# Shaping a nanobody against MEX3C

The target is a fragment of human MEX3C, an RNA-binding E3 ubiquitin ligase.

Target sequence: MGHHHHHHMSPNLPGQTTVQVRVPYRVVGLVVGPKGATIKRIQQQTHTYIVTPSRDKEPVFEVTGMPENVDRAREEIEMHIAMRTG

The binder is a nanobody, a single antibody domain with loops CDR1, CDR2 and CDR3 on a supporting framework. Residues are numbered sequentially along each chain, without an antibody numbering scheme.

Starting nanobody: QVQLVESGGGSVQAGGSLRLSCAASGVSEPPRIMGWFRQAPGKQREFVAAISLKRGKTYYADSVKGRFTITRDNAKNTMYLQMDSLKPEDTAVYYCNAFATNSGGEISLYWGQGTQVTVSS

A model of the two together, with the target as the first chain:
């Protein structure tokens, strides 16, 4: 989520988008990482804001940012899963 | 149906080289991520290398850095693993995987059948 001082009343800043990234339930903790370190690193590296799913909710990460950055963050989440689910 | 087909496995002496290929078919859009895992007899499957097909960013297990190189050919939905300076401990069945979208639009992680690599000392 991001608010900005603009005349549009939107939860996103102008030009930003939010994408839902669904993962298997069993890997939510893997994506978040110890003390949230993995998901925080992805946020910093991709310049996105990521909302982690609650334990009792759908296993969906909400990723907000500029479209290219959101796509990079989705890829980092998927790559992290791919490298560790062998 | 999504299929991943590995090729290029075989036997080689230590210090030698092999090149593996993995081709994806049956996808409704190009795979975003492809990678290699390996499993030696009596051991768990372990990560080897991965590549983003869109961006070309690569990842390697520490045990293969500097010896293995993963590359892509997006026109063929194919990735390659060039394996140089092979050691007996590289002996394993090598599996490719991919995040891919099937004909129904569902994304999942798919696996190939594996190709044997044997390195003799």

The site centres on a target helix. One stretch is rich in acids (E68, D71, E75, E76 and E78), interspersed with R72 and R74. It gives way to nonpolar M79, I81, A82 and M83, followed by a tail ending in T85 and G86. A strand carrying V21, R22 and V23 lies alongside. The nanobody starts with CDR1 and CDR2 against the helix, and CDR3 and the framework around its far end.

Every structure and binding outcome here is computed, with no experimental measurement behind it. Each design is built on, and compared with, the best so far, called the baseline.

## 1. I33V and K54P

Swapping in I33V and K54P is predicted to leave the nanobody a far weaker binder. In the baseline, CDR1's I33 rests against target E75 and M79, while CDR2's K54 forms a salt bridge with target D71. The variant has no reliable modelled pose, so its contacts cannot be read. Proline removes a charge and constrains the backbone, which could disturb CDR2, but the changes cannot be separated here. Neither is kept.

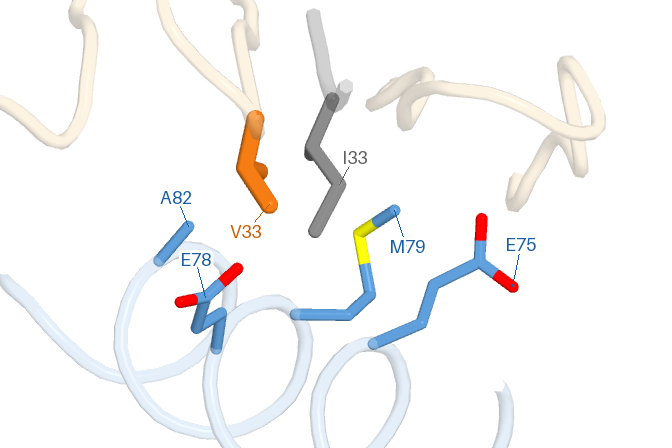
I33V beside target E75, E78, M79 and A82, with the old side chain gray, the new one orange and target residues blue. Each close-up shows one of several predicted models, with close polar atoms joined by dashes; some don't hold up in repeat predictions, and the text doesn't count them.

## 2. P31I

For predicted binding, P31I is beneficial. Neither residue at this CDR1 position makes lasting contact with the target, but the neighbours adjust. Binder R32 now lies against target E78, binder I33 trades target E75 for A82, and binder S52 settles against target E75. Removing proline's constraint may let the loop seat itself better. This design becomes the baseline.

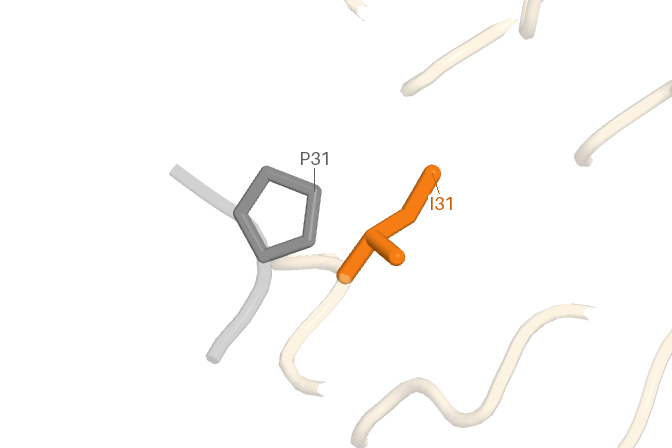
P31I, with no target residue near enough to be drawn.

## 3. K57R, F99L and E106Y

With K57R, F99L and E106Y, modelled binding surpasses the baseline's. In CDR2, R57 preserves lysine's salt bridge to target E76. In CDR3, L99 covers target E78, I81 and A82 as phenylalanine did, and Y106 reaches target R22, where glutamate had no stable partner. The new contact and the removal of an acid near an acidic target are plausible contributors, though no single change can take the credit. All three carry forward.

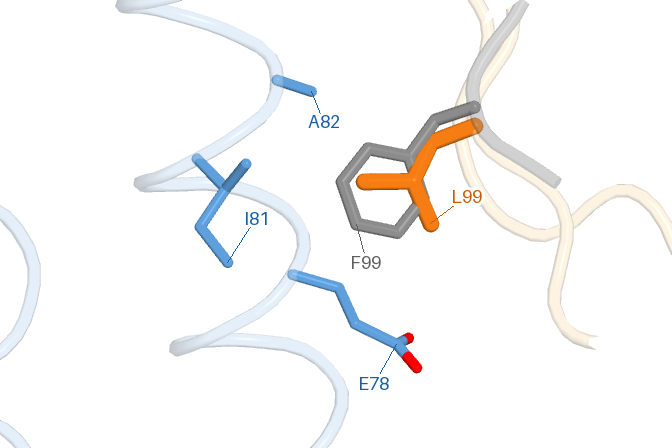
F99L among target E78, I81 and A82.

## 4. S52N and K54G

Introducing S52N and K54G into CDR2 is expected to weaken binding. Serine's hydrogen bond to target E75 disappears, and asparagine only grazes E75 and M79. Glycine cannot replace lysine's salt bridge to target D71, and binder R55 loses its close fit against target D71 and R72. CDR3 gains backbone hydrogen bonds to target R22, apparently too little to offset a looser CDR2. The baseline stands.

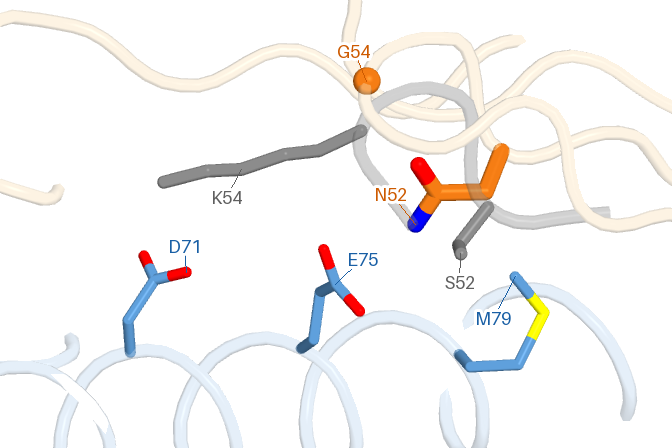
S52N and K54G near target D71, E75 and M79.

## 5. I33V

On its own, I33V is neutral for predicted binding. Valine touches the same target residues as isoleucine, E78, M79 and A82, although binder A50 slips off target M79. A slightly smaller branched side chain seems sufficient here. That casts suspicion on K54P in design 1, though the baseline has changed since then. I33 stays.

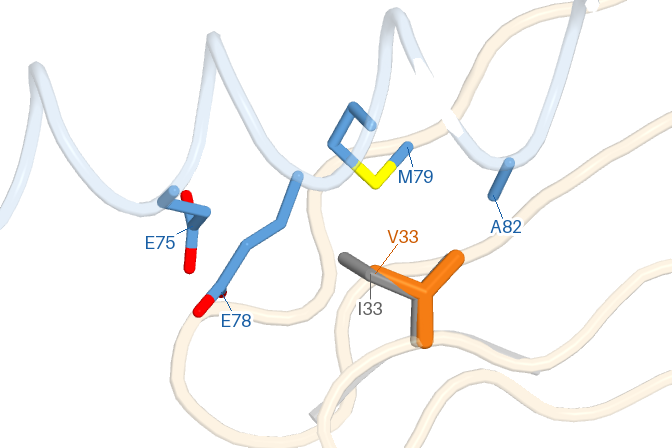
I33V against target E75, E78, M79 and A82.

## 6. L99M, G105P and L109Y

Computed binding with L99M, G105P and L109Y, all in CDR3, resembles the baseline's. M99 covers the same patch as leucine. Where glycine merely brushed target R22, P105 makes a backbone hydrogen bond to it and touches target Q20. Y109 moves its contact from target T85 to I81. Elsewhere, binder K54 gains a salt bridge to target E68, but binder I33, F37 and A50 lose nonpolar contacts. Gains and losses may cancel, and nothing is kept.

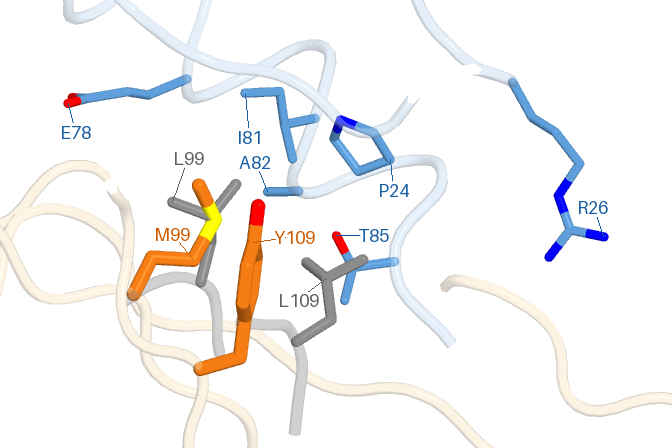
L99M and L109Y near target P24, R26, E78, I81, A82 and T85.

## 7. R55Q

Swapping in R55Q leaves a weaker predicted binder. This CDR2 arginine lies along target D71, R72 and E75 and forms salt bridges with the acids. Glutamine, shorter and uncharged, retains only a contact with E75. Binder R57 picks up a salt bridge to that glutamate, yet the helix seems to need a long, positive side chain at position 55 itself. R55 stays.

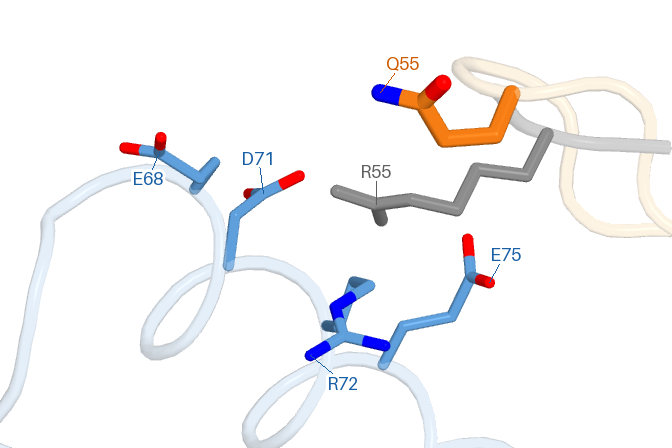
R55Q facing target E68, D71, R72 and E75.

## 8. R32Y and S52G

For modelled binding, combining R32Y with S52G is strongly detrimental. Tyrosine in CDR1 still touches target E78 but cannot reproduce arginine's salt bridge to it. Glycine in CDR2 gives up serine's hydrogen bond to target E75, and binder R55 also fits less closely there. Both loops lose some hold on the acids, so either change could be responsible. Both are dropped.

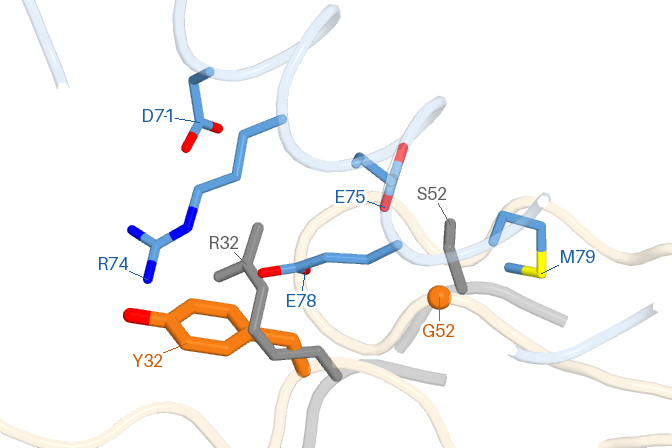
R32Y and S52G beside target D71, R74, E75, E78 and M79.

## 9. R32Y

With R32Y alone, predicted binding trails far behind the baseline's. Binder R32 sits close to the like-charged target R74, so removing its charge might look helpful. Tyrosine does rest against target R74 and E78, but the salt bridge to E78 is gone, and binder L99 loses target A82. Positive charge here probably outweighs the local repulsion. This change is enough for a large loss without S52G, and R32 stays.

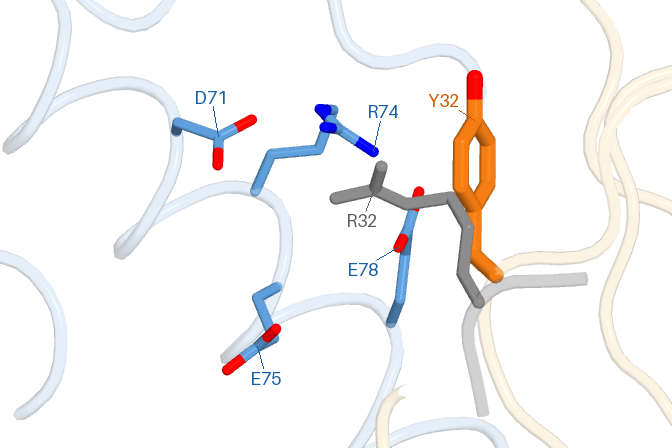
R32Y near target D71, R74, E75 and E78.

## 10. R55T and Y59M

Putting R55T and Y59M into CDR2 is expected to give a weaker binder. Threonine hydrogen-bonds to target E75 but has no salt bridges and no longer reaches D71 or R72. Methionine keeps tyrosine's contacts with target M79 and M83 while losing its hydrogen bond to E76. Binder A50 and L99 also lose nonpolar contacts. Design 7 makes the missing arginine a likely cause, though Y59M may contribute. Neither is kept.

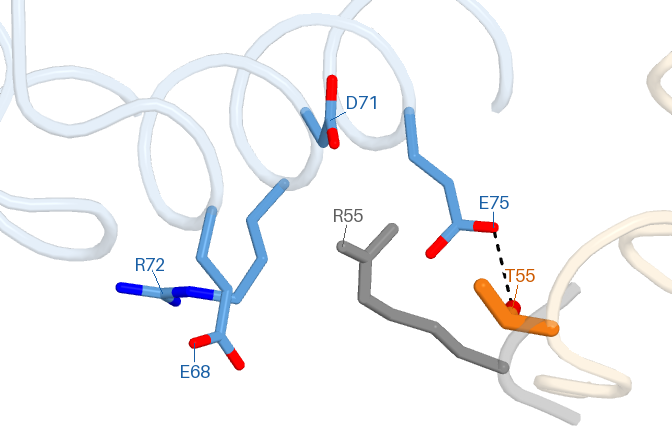
R55T facing target E68, D71, R72 and E75.

## 11. Y59N and L109Y

Together, Y59N and L109Y are neutral for computed binding. Asparagine in CDR2 still meets target M79 and M83, without tyrosine's hydrogen bond to E76. In CDR3, Y109 keeps leucine's contact with target T85, adds I81 and hydrogen-bonds to the I81 backbone. Either both positions are tolerant or a gain at one masks a loss at the other. The baseline is unchanged.

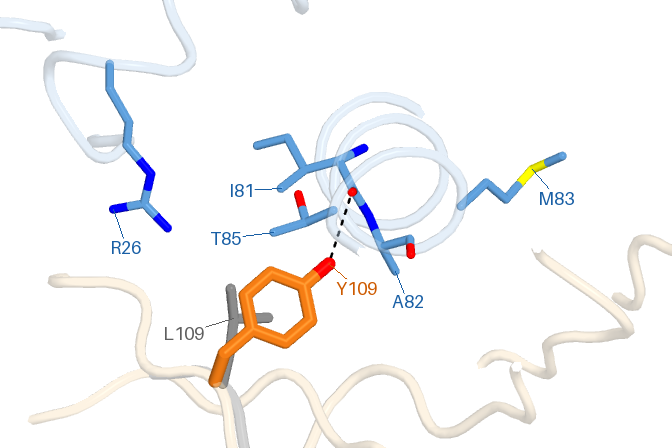
L109Y beside target R26, I81, A82, M83 and T85.

## 12. T101G

The T101G variant's predicted binding matches the baseline's. This CDR3 threonine only skims target R74 and E78, and glycine only skims R74, so there seems little to lose. Binder N102 gains a hydrogen bond to target R74 involving the backbone, while binder I107 lets go of target P24. T101 stays.

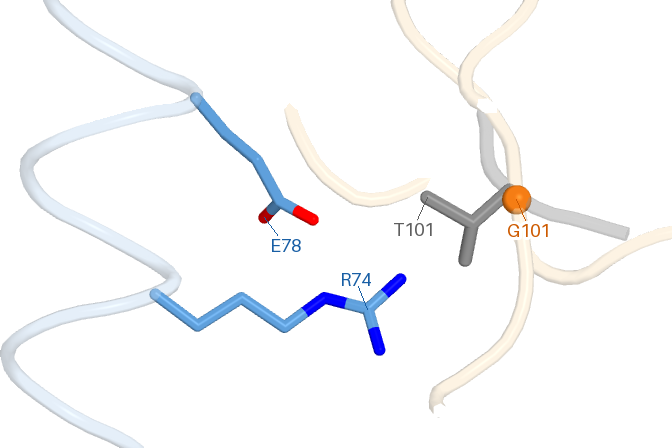
T101G near target R74 and E78.

## 13. R57L

Swapping in R57L leaves an equally good binder in the prediction. The CDR2 salt bridge to target E76 vanishes, and leucine makes only glancing contact with target E75 and M79. Salt bridges evidently differ in value: this one may be exposed enough that water competes well for both charges. The change is not kept.

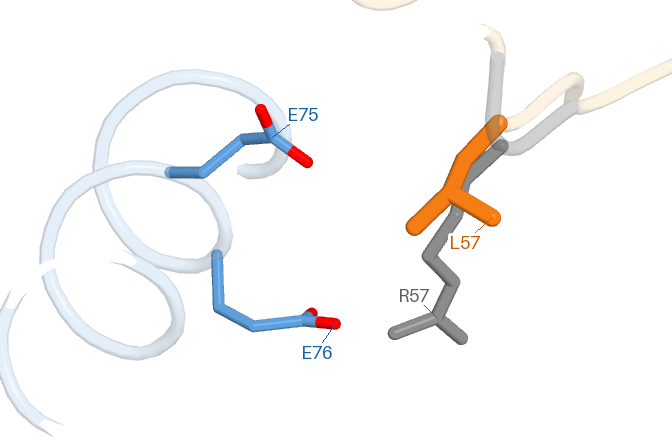
R57L beside target E75 and E76.

## 14. A50E

For modelled binding, A50E is neutral. Alanine, at the base of CDR2, touches target M79. Glutamate extends that contact to target M83 and hydrogen-bonds to its backbone, while binder S52 and R57 also meet M79. The cost of placing a charge against nonpolar methionines may cancel the added contact. A50 stays.

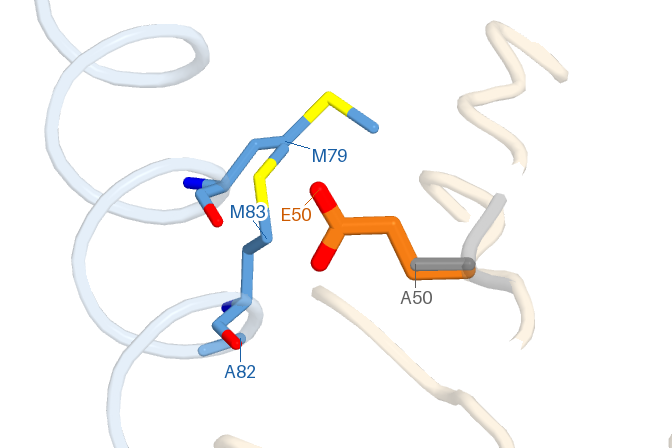
A50E against target M79, A82 and M83.

## 15. R57N, Y59L and T101W

Predicted binding with R57N, Y59L and T101W falls short of the baseline's. N57 exchanges the salt bridge to target E76 for a hydrogen bond to E75. L59 keeps target M83 but loses M79 and E76. W101, far bulkier than threonine, lies against target R74 and hydrogen-bonds to E78. Since position 57 tolerated losing its charge, poorer coverage of M79 or crowding by tryptophan seems likelier, but neither is isolated. None is kept.

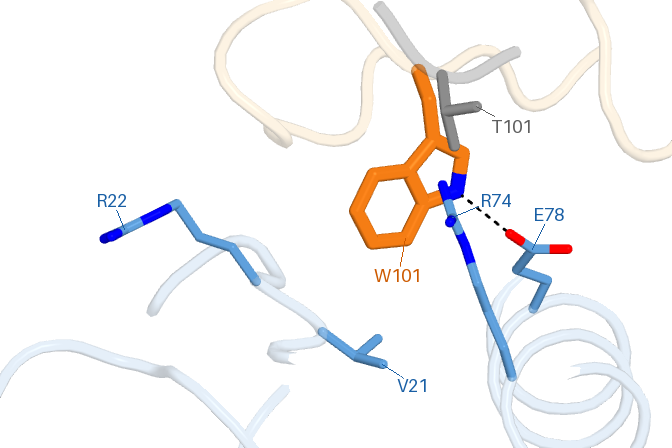
T101W among target V21, R22, R74 and E78.

## 16. R32K

Introducing R32K is expected to leave binding about as good. Like arginine, lysine lies against target E78 and near target R74, although it forms no distinct salt bridge. Set beside R32Y, this suggests that CDR1 needs a flexible, positive side chain near the acids more than one exact pairing. R32 stays.

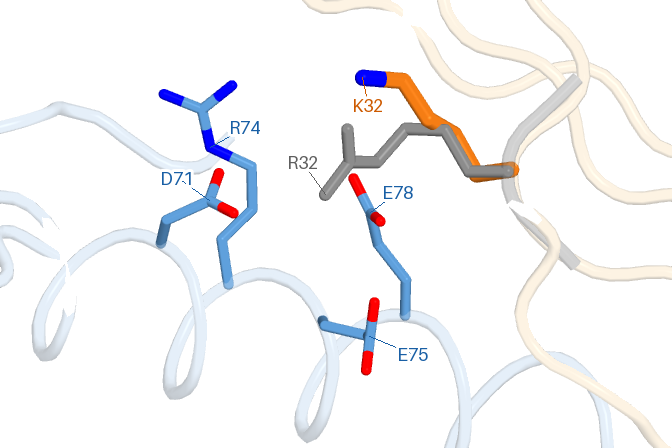
R32K near target D71, R74, E75 and E78.

## 17. S52T and S108A

For computed binding, S52T with S108A is beneficial. Threonine in CDR2 remains against target E75 but lacks serine's hydrogen bond. Position 108 in CDR3 has no persistent target contact before or after. The gains appear elsewhere: binder R32 rests against target R74, binder T101 hydrogen-bonds to R74, and binder Y106 hydrogen-bonds to target E58. The loops may be settling better, though the contacts do not show which change is responsible. This becomes the baseline.

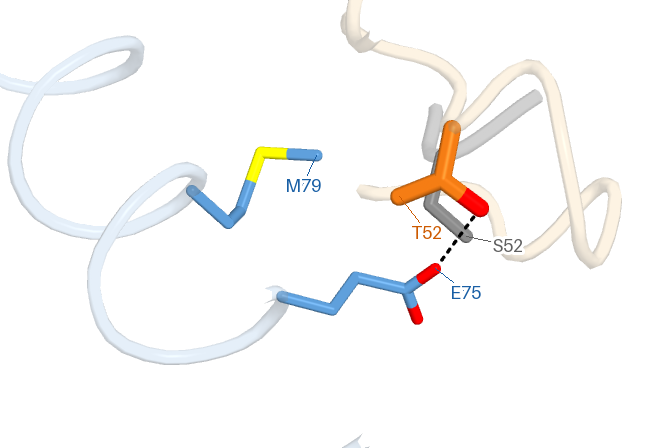
S52T beside target E75 and M79.

## 18. R55W

The R55W variant's modelled binding trails the baseline's. Arginine here now forms salt bridges with target E68, D71 and E75 and lies against R72. Tryptophan, despite its size, touches only E75. As with glutamine and threonine, the likely problem is the loss of a far-reaching positive charge, which bulk cannot replace. R55 stays.

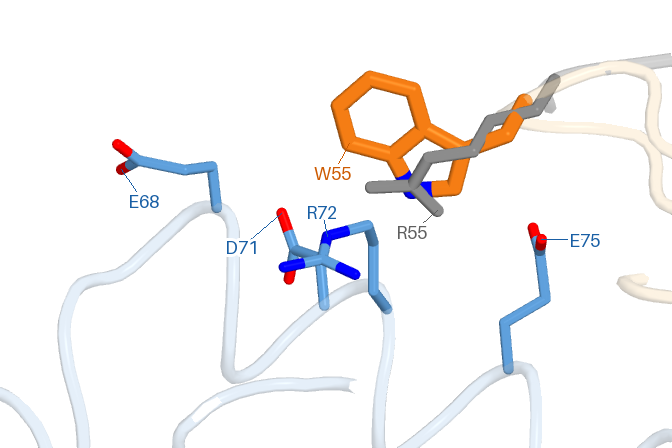
R55W facing target E68, D71, R72 and E75.

## 19. I107K

Swapping in I107K is predicted to leave a weaker binder. This CDR3 isoleucine nestles against target V23, P24 and E78. Lysine preserves the backbone hydrogen bond to target R22 and adds a salt bridge to E78, but abandons V23 and P24. Binder L99 also loses target A82, and binder T101 its hydrogen bond to target R74. Nonpolar fit appears to matter more here than another charge pair. I107 stays.

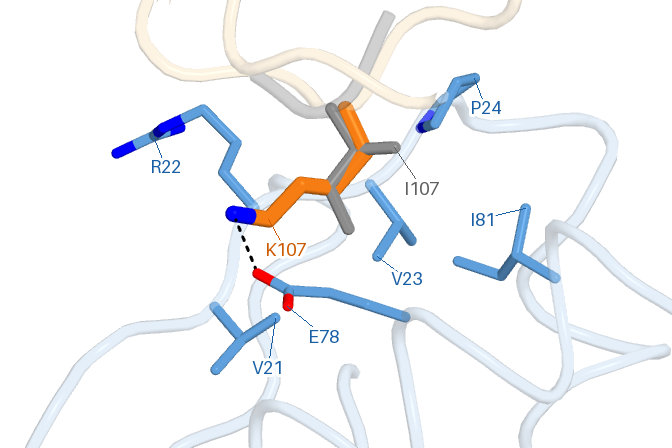
I107K among target V21, R22, V23, P24, E78 and I81.

## What the target favors

The best overall is design 17, carrying P31I, S52T, K57R, F99L, E106Y and S108A. Its modelled interface is confident, and its predicted binding is far better than the starting nanobody's.

Final nanobody: QVQLVESGGGSVQAGGSLRLSCAASGVSEPIRIMGWFRQAPGKQREFVAAITLKRGRTYYADSVKGRFTITRDNAKNTMYLQMDSLKPEDTAVYYCNALATNSGGYIALYWGQGTQVTVSS

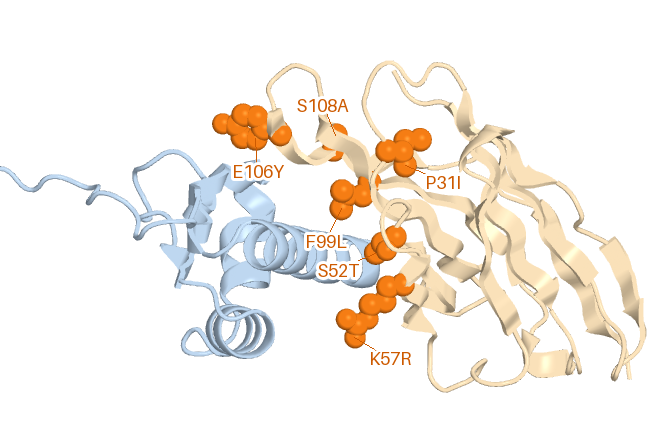
The whole final complex, with the target pale blue, the binder pale orange and side chains that differ from the start shown as orange spheres.

The predictions favor positive charge at particular places along the acidic helix. Binder position 32 suits arginine or lysine near target E78, and position 55 suits arginine spanning target E68, D71 and E75. Binder K54, paired with target D71, looks worth keeping, though it is never changed alone. The charge at position 57 appears dispensable.

Around the helix's nonpolar end, the models favor hydrophobic cover: isoleucine or valine at binder position 33 and a residue such as leucine at 99. Framework F37, R45, F47 and W111 meet target M83 or G86, but their importance is untested. Beside the target strand, binder I107 supplies nonpolar contact with V23 and P24, and Y106 reaches target R22, V23, E58 and P59. Isoleucine is preferred to proline at binder position 31, and a compact threonine or serine fits at 52.

The predictions argue against tyrosine at binder position 32, uncharged replacements at 55 and lysine at 107, and less certainly against proline or glycine at 54. Extra contacts alone do not ensure better predicted binding: the favored designs keep positive charges by the key acids while leaving the nonpolar patches covered.